Client: The target is a putative restriction endonuclease domain-containing protein from Selenomonadaceae.

Target sequence: MDILCHKGRFWNEVVVMAGAVGREAEKERFELIDGKVVLMSPRPRINHARISGAIYFAFARYLQGKRCEPFCDGVDVYLDEKNHFIPDVMIVCNPDQVKETHIEGAPALVVEVLSVSTQFRDRGVKMHAYAAAGVQEYWLVNPNDKSIEVYLNHEGTFVLDNIYNWFTEEQRQENDAAPVEQKLAAELLPREIPVSLYDDFRIPLADIFARI

Starting minibinder sequence: STLEHFLNALNRYLKLLVHKHGDDPRVREQYRKSTEFLERWEREGGGSEAIQREARERMAEARALIREFLARAR

Folding the sequences together gives this model.
Amino acid sequence: MDILCHKGRFWNEVVVMAGAVGREAEKERFELIDGKVVLMSPRPRINHARISGAIYFAFARYLQGKRCEPFCDGVDVYLDEKNHFIPDVMIVCNPDQVKETHIEGAPALVVEVLSVSTQFRDRGVKMHAYAAAGVQEYWLVNPNDKSIEVYLNHEGTFVLDNIYNWFTEEQRQENDAAPVEQKLAAELLPREIPVSLYDDFRIPLADIFARI
Amino acid sequence: STLEHFLNALNRYLKLLVHKHGDDPRVREQYRKSTEFLERWEREGGGSEAIQREARERMAEARALIREFLARAR
């Protein structure tokens, strides 16, 4: 019995019913989180894709010719037997971790772009698993807020290091003109976000957020 | 609006201060006040002169505390 593919994805019930005609358009994407199968939405919003793509491009441009390698969406990471994740963007600095079909062990840096369906896990169980596995730096990117929370690993626990908020040039000019009691300090209006892996590795926030 | 974006940026920085200096009761109090004000702003909108005046007062208080902690970090 052949089941037709609809809208470029397979229905979960069809996938579970083994023995049917194979479907080649798209496989269900899932993560293993503390031993539990969690199905993923196959359709990221456009702004999610814009942000993850821009971050990947910035990483790839800087890391060209260097030992550390960036990866975009869709690459499996096997942290351990119970935790198999698919981060939006990552950086892997040990080539031995790059296997034919997955990354083995903790990447050096992981980026998760928040969405309504994923944010609770990204701030909870997944965050704890990444930290325990030894991920050094963890980014939570909020498209709606146009902000990035950066966490650094301190002995198996992520500690919030900074929050980077993007402002347009127009907004920056408005701040410059504001009365002193309303003016934000320069530290709250950074133009770049540092990547701790290299001393001069910095990404303009405009490159990440200007299109959304 | 730009004012709303600034208020949210201050709120996010107060969140950061709670993580780093949450033992200071002024930090927790300012974060609470900022969050409650933003919830009110969301419910009522930012159009009235009264809420605009209160927003500027909230910014001034938050800014003063944040600058104190930024000075310590230097």

Consultant: Every structure and outcome here is a computed prediction rather than a measurement.

Client: With the starting design as the reference, if L10Y were made in the binder, would binding suffer?

Consultant: Yes, predicted binding would suffer. L10, on helix 1, rests against target L184. Tyrosine keeps that contact and adds hydrogen bonds to the target backbone at Q182 and K183, but these may not repay the cost of fitting a larger ring. Leucine stays.

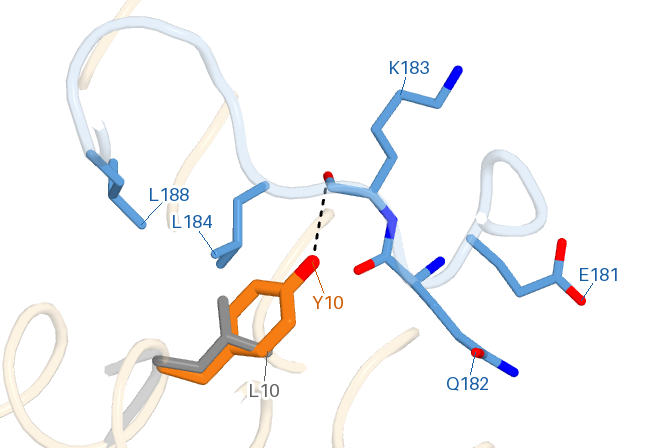
L10Y near target Q182, K183 and L184, with the old side chain gray, the new one orange and target residues blue. Each close-up shows one of several predicted models, with close polar atoms joined by dashes; the discussion ignores those that don't recur across predictions.

Client: Which direction does affinity move with M59L?

Consultant: It is predicted to stay put. Either hydrophobic side chain on helix 3 lies against target Q182. Binder L10 loses touch with target L184, with little apparent cost. The reference is unchanged.

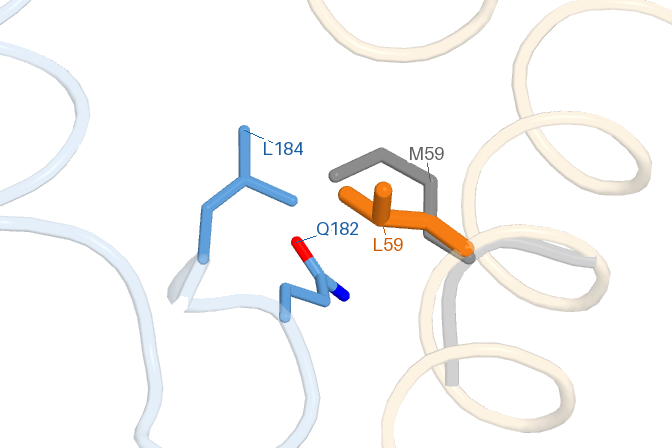
M59L beside target Q182 and L184.

Client: Is it true that T35S would leave binding unaffected?

Consultant: Yes, essentially unaffected in the prediction. Neither threonine nor serine at this helix 2 position makes lasting contact with the target, and the substitution is not kept.

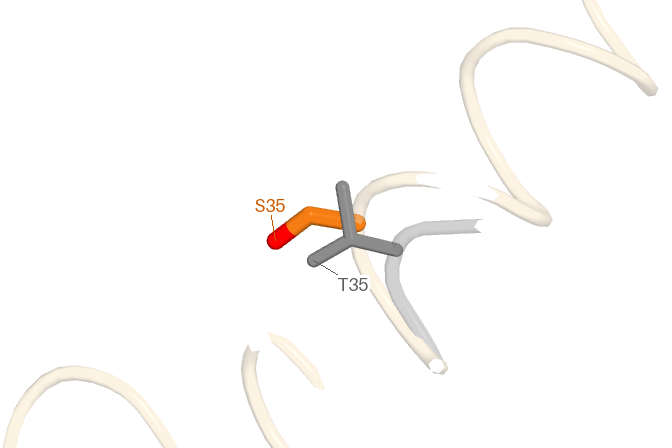
T35S, with no target residue near enough to draw.

Client: Would you expect F6Y to destabilise the complex?

Consultant: No, modelled stability stays about the same, so F6 remains. On helix 1, it sits against target F167, Q171, N175 and L184. Tyrosine retains F167 and L184 and hydrogen-bonds to the Q171 backbone. Elsewhere, binder R12 gains a salt bridge to target E149, while binder R12 and R63 lose hydrogen bonds, so the changes may cancel.

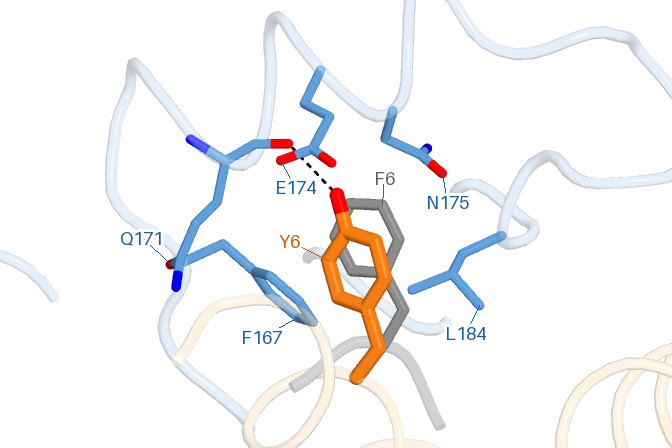
F6Y among target F167, Q171, N175 and L184.

Client: What does R56T do to affinity?

Consultant: It leaves predicted affinity alone. R56 on helix 3 leans on target Q182, which the shorter threonine only grazes. That contact seems to matter little, and the reference stands.

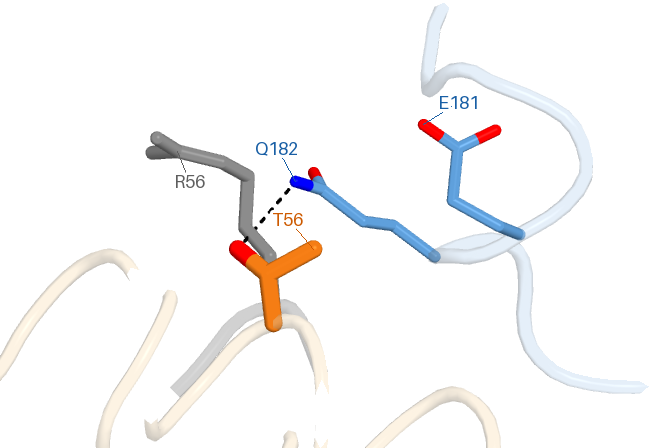
R56T near target E181 and Q182.

Client: Does L16S reduce the binder's affinity?

Consultant: Yes, computed affinity falls sharply. L16 on helix 1 covers the target strand residues L160 and N162, whereas serine scarcely reaches L160. A small polar side chain probably leaves that surface uncovered. L16 is retained.

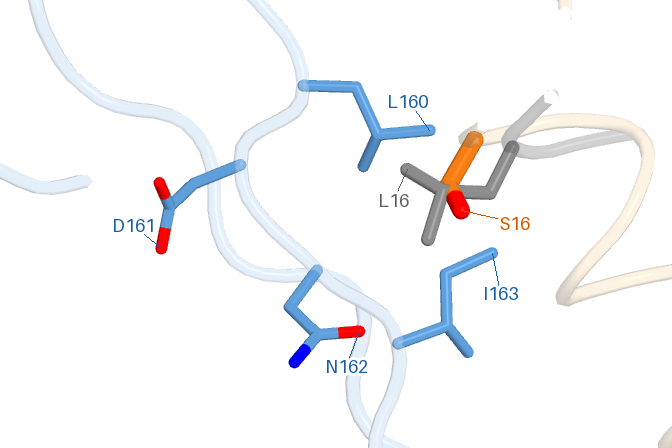
L16S facing target L160, D161, N162 and I163.

Client: If R12K were made, would binding suffer?

Consultant: No, predicted binding would actually improve, and this design becomes the reference. R12 on helix 1 touches target S147 and I163, forms a salt bridge with D145 and hydrogen-bonds to N165. Lysine keeps the bridge and I163, loses S147 and simply rests against N165. Its slimmer tip may fit better, though it lies near the positive target R123, and the contacts do not clearly explain the gain.

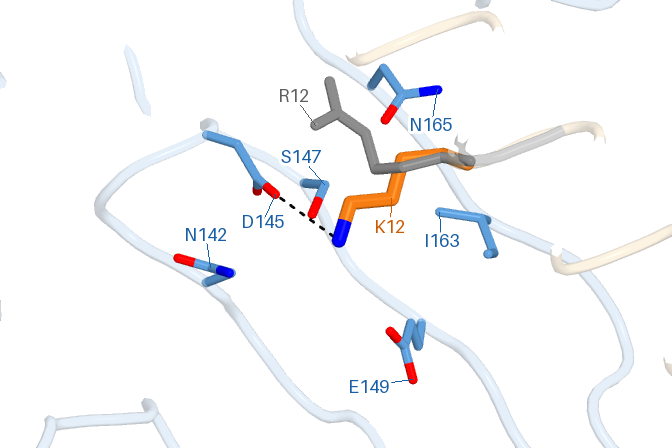
R12K among target D145, S147, I163 and N165.

Client: Which way does affinity move with L10F+K15E+H19S?

Consultant: Downward, by prediction, so the reference holds. On helix 1, F10 still meets target L184 and S19 still meets target L160. E15 loses lysine's contact with target I163 and turns a salt bridge with target E149 into a pairing of like charges. Binder Y13 gains hydrogen bonds, evidently without rescuing the design. No single substitution can be blamed from this result.

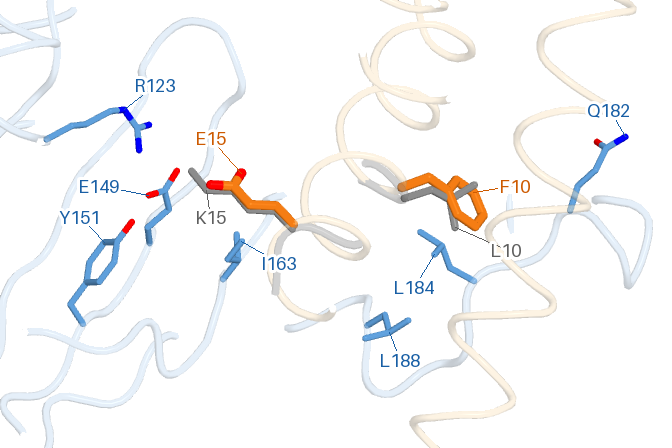
L10F and K15E with target R123, E149, I163 and L184.

Client: Is it true that L70N would leave binding unaffected?

Consultant: No, binding is expected to drop. L70 on helix 3 lies along target E187, while asparagine only brushes E187 and L188. Leucine probably suits the nonpolar stretch of the glutamate side chain better than a polar amide does. It stays.

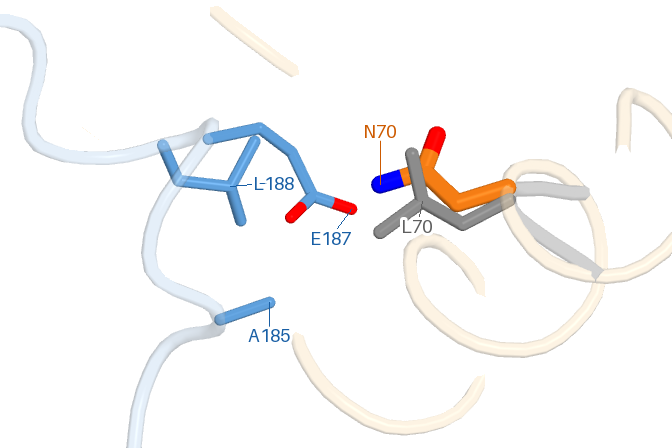
L70N near target A185, E187 and L188.

Client: Would you expect R63V to destabilise the complex?

Consultant: No, the modelled complex is stabilised. In the reference, R63 on helix 3 hydrogen-bonds to the backbone of target V180, E181 and K183. Valine gives up those bonds but nestles against E181, Q182 and K183. A compact side chain may fit this loop without the cost of immobilising an arginine and stripping away its water. R63V joins R12K in the reference.

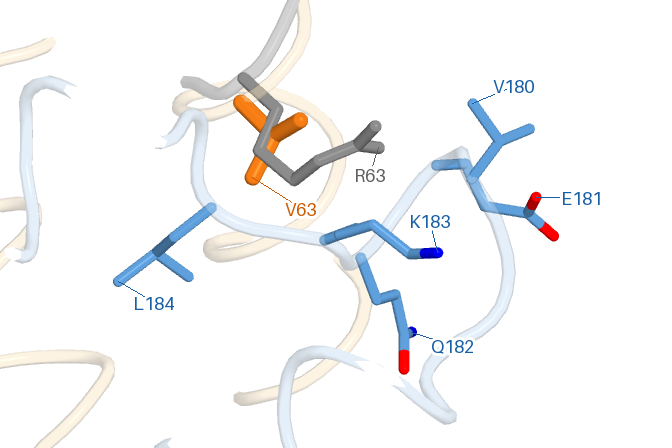
R63V beside target residues V180 to L184.

Client: What does A9Y do to affinity?

Consultant: It greatly reduces predicted affinity. A9 on helix 1 sits against target N165 and F167. Tyrosine also reaches target L184 and L188, bonding to the latter's backbone, but binder F6 loses target E174 and binder V63 loses target E181. The ring may wedge apart surfaces that alanine lets close. A9 remains.

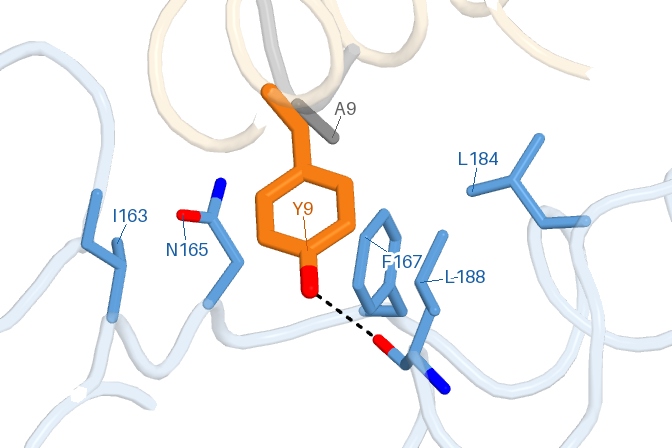
A9Y among target N165, F167, L184 and L188.

Client: Does N8V reduce affinity?

Consultant: No, computed affinity is left about as it is. N8 on helix 1 skims target D145. Valine makes fuller contact, while binder F6 loses target E174, perhaps an even trade. The reference keeps N8.

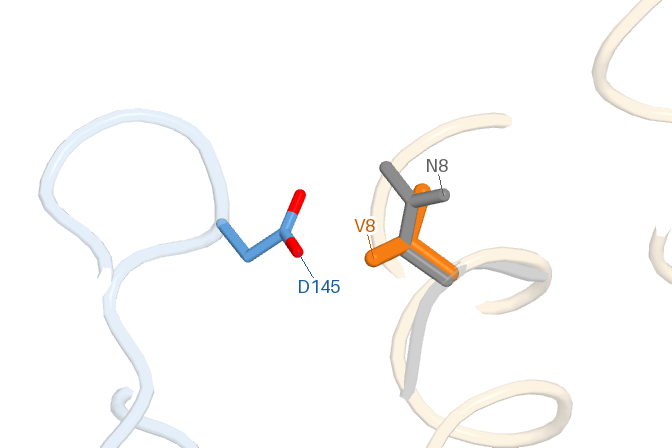
N8V beside target D145.

Client: If T2N+K12N+A60R were made, would binding suffer?

Consultant: No, binding is predicted to improve. On helix 1, T2 only rests against target E174, while N2 hydrogen-bonds to both Q171 and E174. N12 exchanges lysine's salt bridges with target D145 and E149 for hydrogen bonds to D145 and N165, and removes a positive charge near target R123. On helix 3, R60 lies against target E181, which alanine hardly reached, though binder R56 loses target Q182. Better polar matching may explain the gain, but the credit cannot be divided. All three enter the reference.

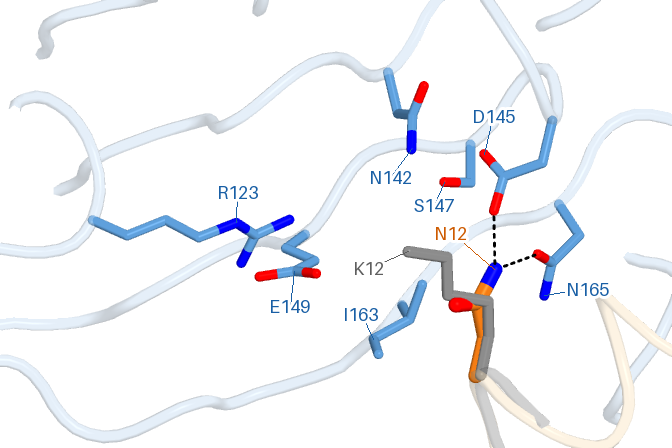
K12N among target R123, D145, E149 and N165.

Client: Which direction does affinity move with H5E+M59D+R74L?

Consultant: Downward in the prediction, so none is kept. On helix 1, E5 hydrogen-bonds to target Q171 but loses histidine's contact with F167 and its bond to the W166 backbone. D59 lets go of target Q182, and L74, at the binder's tail, loses the salt bridge to target E187. Any of these losses could matter, as could making the binder more negative against an acidic surface.

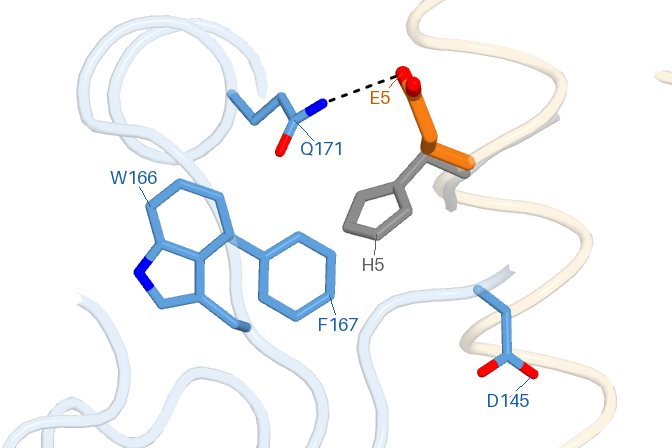
H5E near target W166, F167 and Q171.

Client: Is it true that R67F would leave binding unaffected?

Consultant: Yes, modelled binding is essentially unaffected. R67 on helix 3 hydrogen-bonds to the backbone of target K183, while phenylalanine finds no stable partner on the target. The bond appears dispensable, and the reference stays as it is.

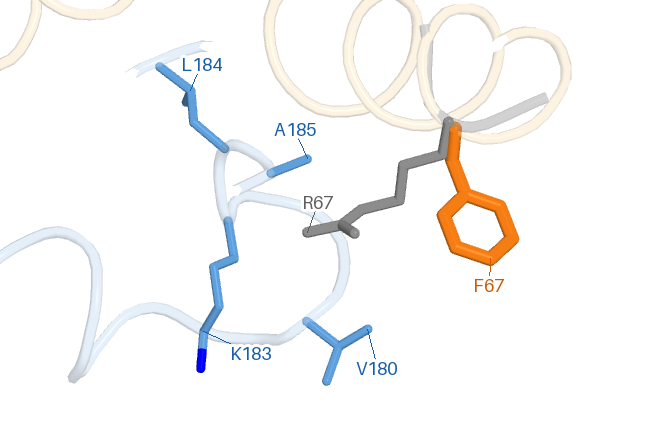
R67F near target K183, L184 and A185.

Client: Would you expect A9M to destabilise the complex?

Consultant: Yes, the complex is predicted to be less stable. Methionine keeps alanine's contacts with target N165 and F167 and extends to D145. As with tyrosine, wider contact comes with a poorer result, suggesting there is little room here. Alanine stays.

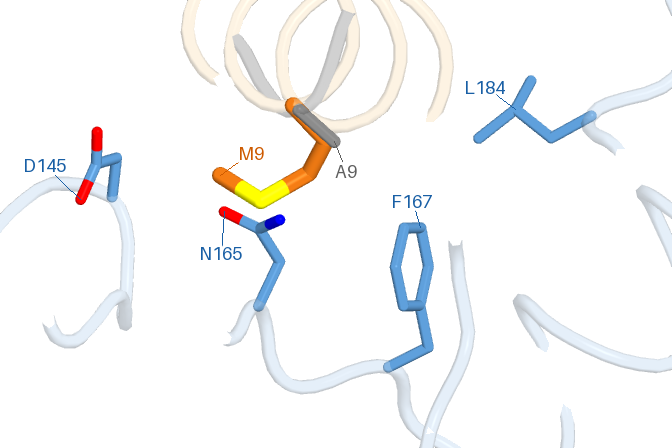
A9M among target D145, N165 and F167.

Client: What does L16K+H19Y+R74K do to affinity?

Consultant: It leaves expected affinity about level, and the reference stands. K16 loses target L160 but touches and hydrogen-bonds to N162, while Y19 covers target L160 and adds Y151. K74 loses the salt bridge to target E187, and binder K20 loses its bond to the backbone of target D161. Lysine's long chain may replace leucine better than serine does, or tyrosine may compensate.

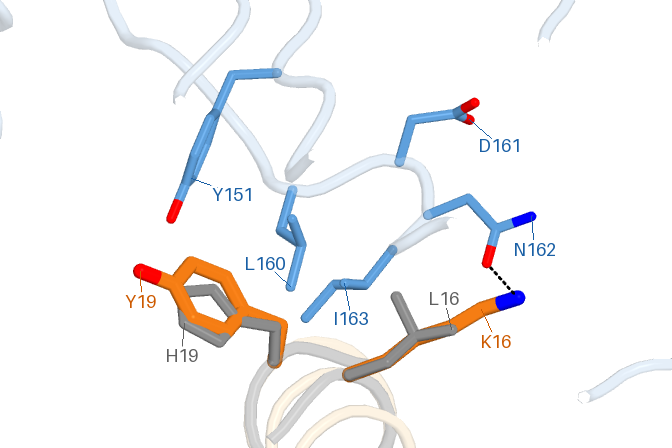
L16K and H19Y facing target Y151, L160 and N162.

Client: Does K15E alone reduce affinity?

Consultant: No, predicted affinity is much the same, and K15 stays. Glutamate loses the salt bridge to target E149 and the contact with I163, but also removes a positive charge near target R123. Between opposite charges, either residue may be a compromise. This points toward L10F, H19S or the combination in the earlier decline, although the reference has changed since.

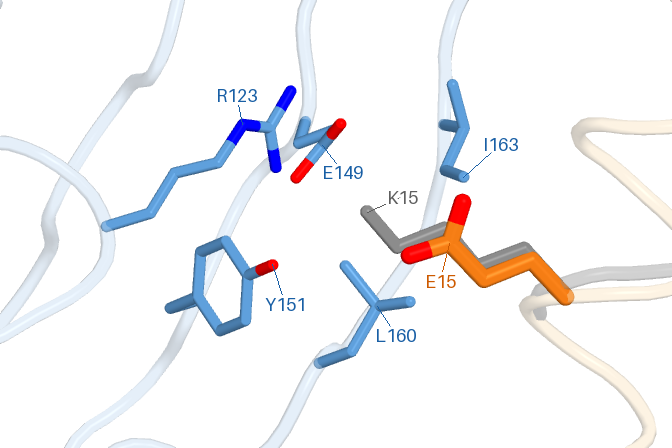
K15E near target R123, E149 and I163.

Client: Which design is best overall?

Consultant: The one carrying T2N+R12N+A60R+R63V relative to the start. It is predicted to bind far better than the starting design, and its interface is modelled with confidence.

Final sequence: SNLEHFLNALNNYLKLLVHKHGDDPRVREQYRKSTEFLERWEREGGGSEAIQREARERMREAVALIREFLARAR

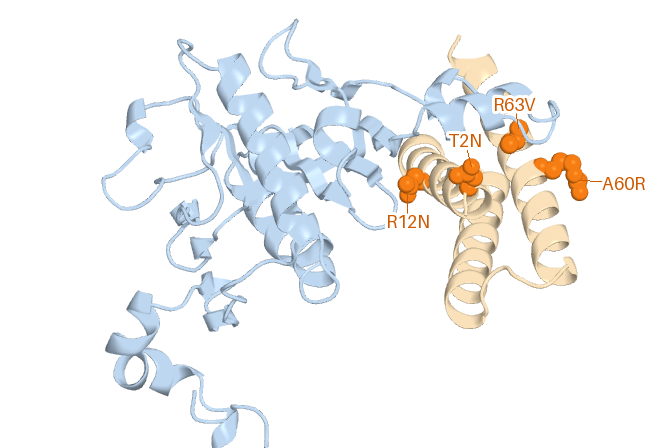
The final complex, with the target pale blue, the binder pale orange and side chains that differ from the start as orange spheres.

Client: What does this target want from a binder?

Consultant: The predictions favor a close fit along binder helix 1: a small alanine at position 9 against target N165 and F167, leucine rather than tyrosine at 10 against target L184, and a side chain at 16 long enough to reach the target strand around L160 and N162. Either phenylalanine or tyrosine serves at 6. On helix 3, they favor compact valine at 63 against the target loop and leucine at 70 along target E187.

Among the binder's polar positions, lysine is preferred to arginine at 12, and asparagines at 2 and 12 with arginine at 60 do better still as a group. Positions 8, 15, 35, 56 and 67 tolerate the substitutions tried, and 59 accepts leucine.

The predictions argue against bulk at 9, serine at 16, asparagine at 70, and acids at 5 and 59 combined with leucine at 74. Added hydrogen bonds are no guarantee of improvement here, where side-chain fit appears to matter more.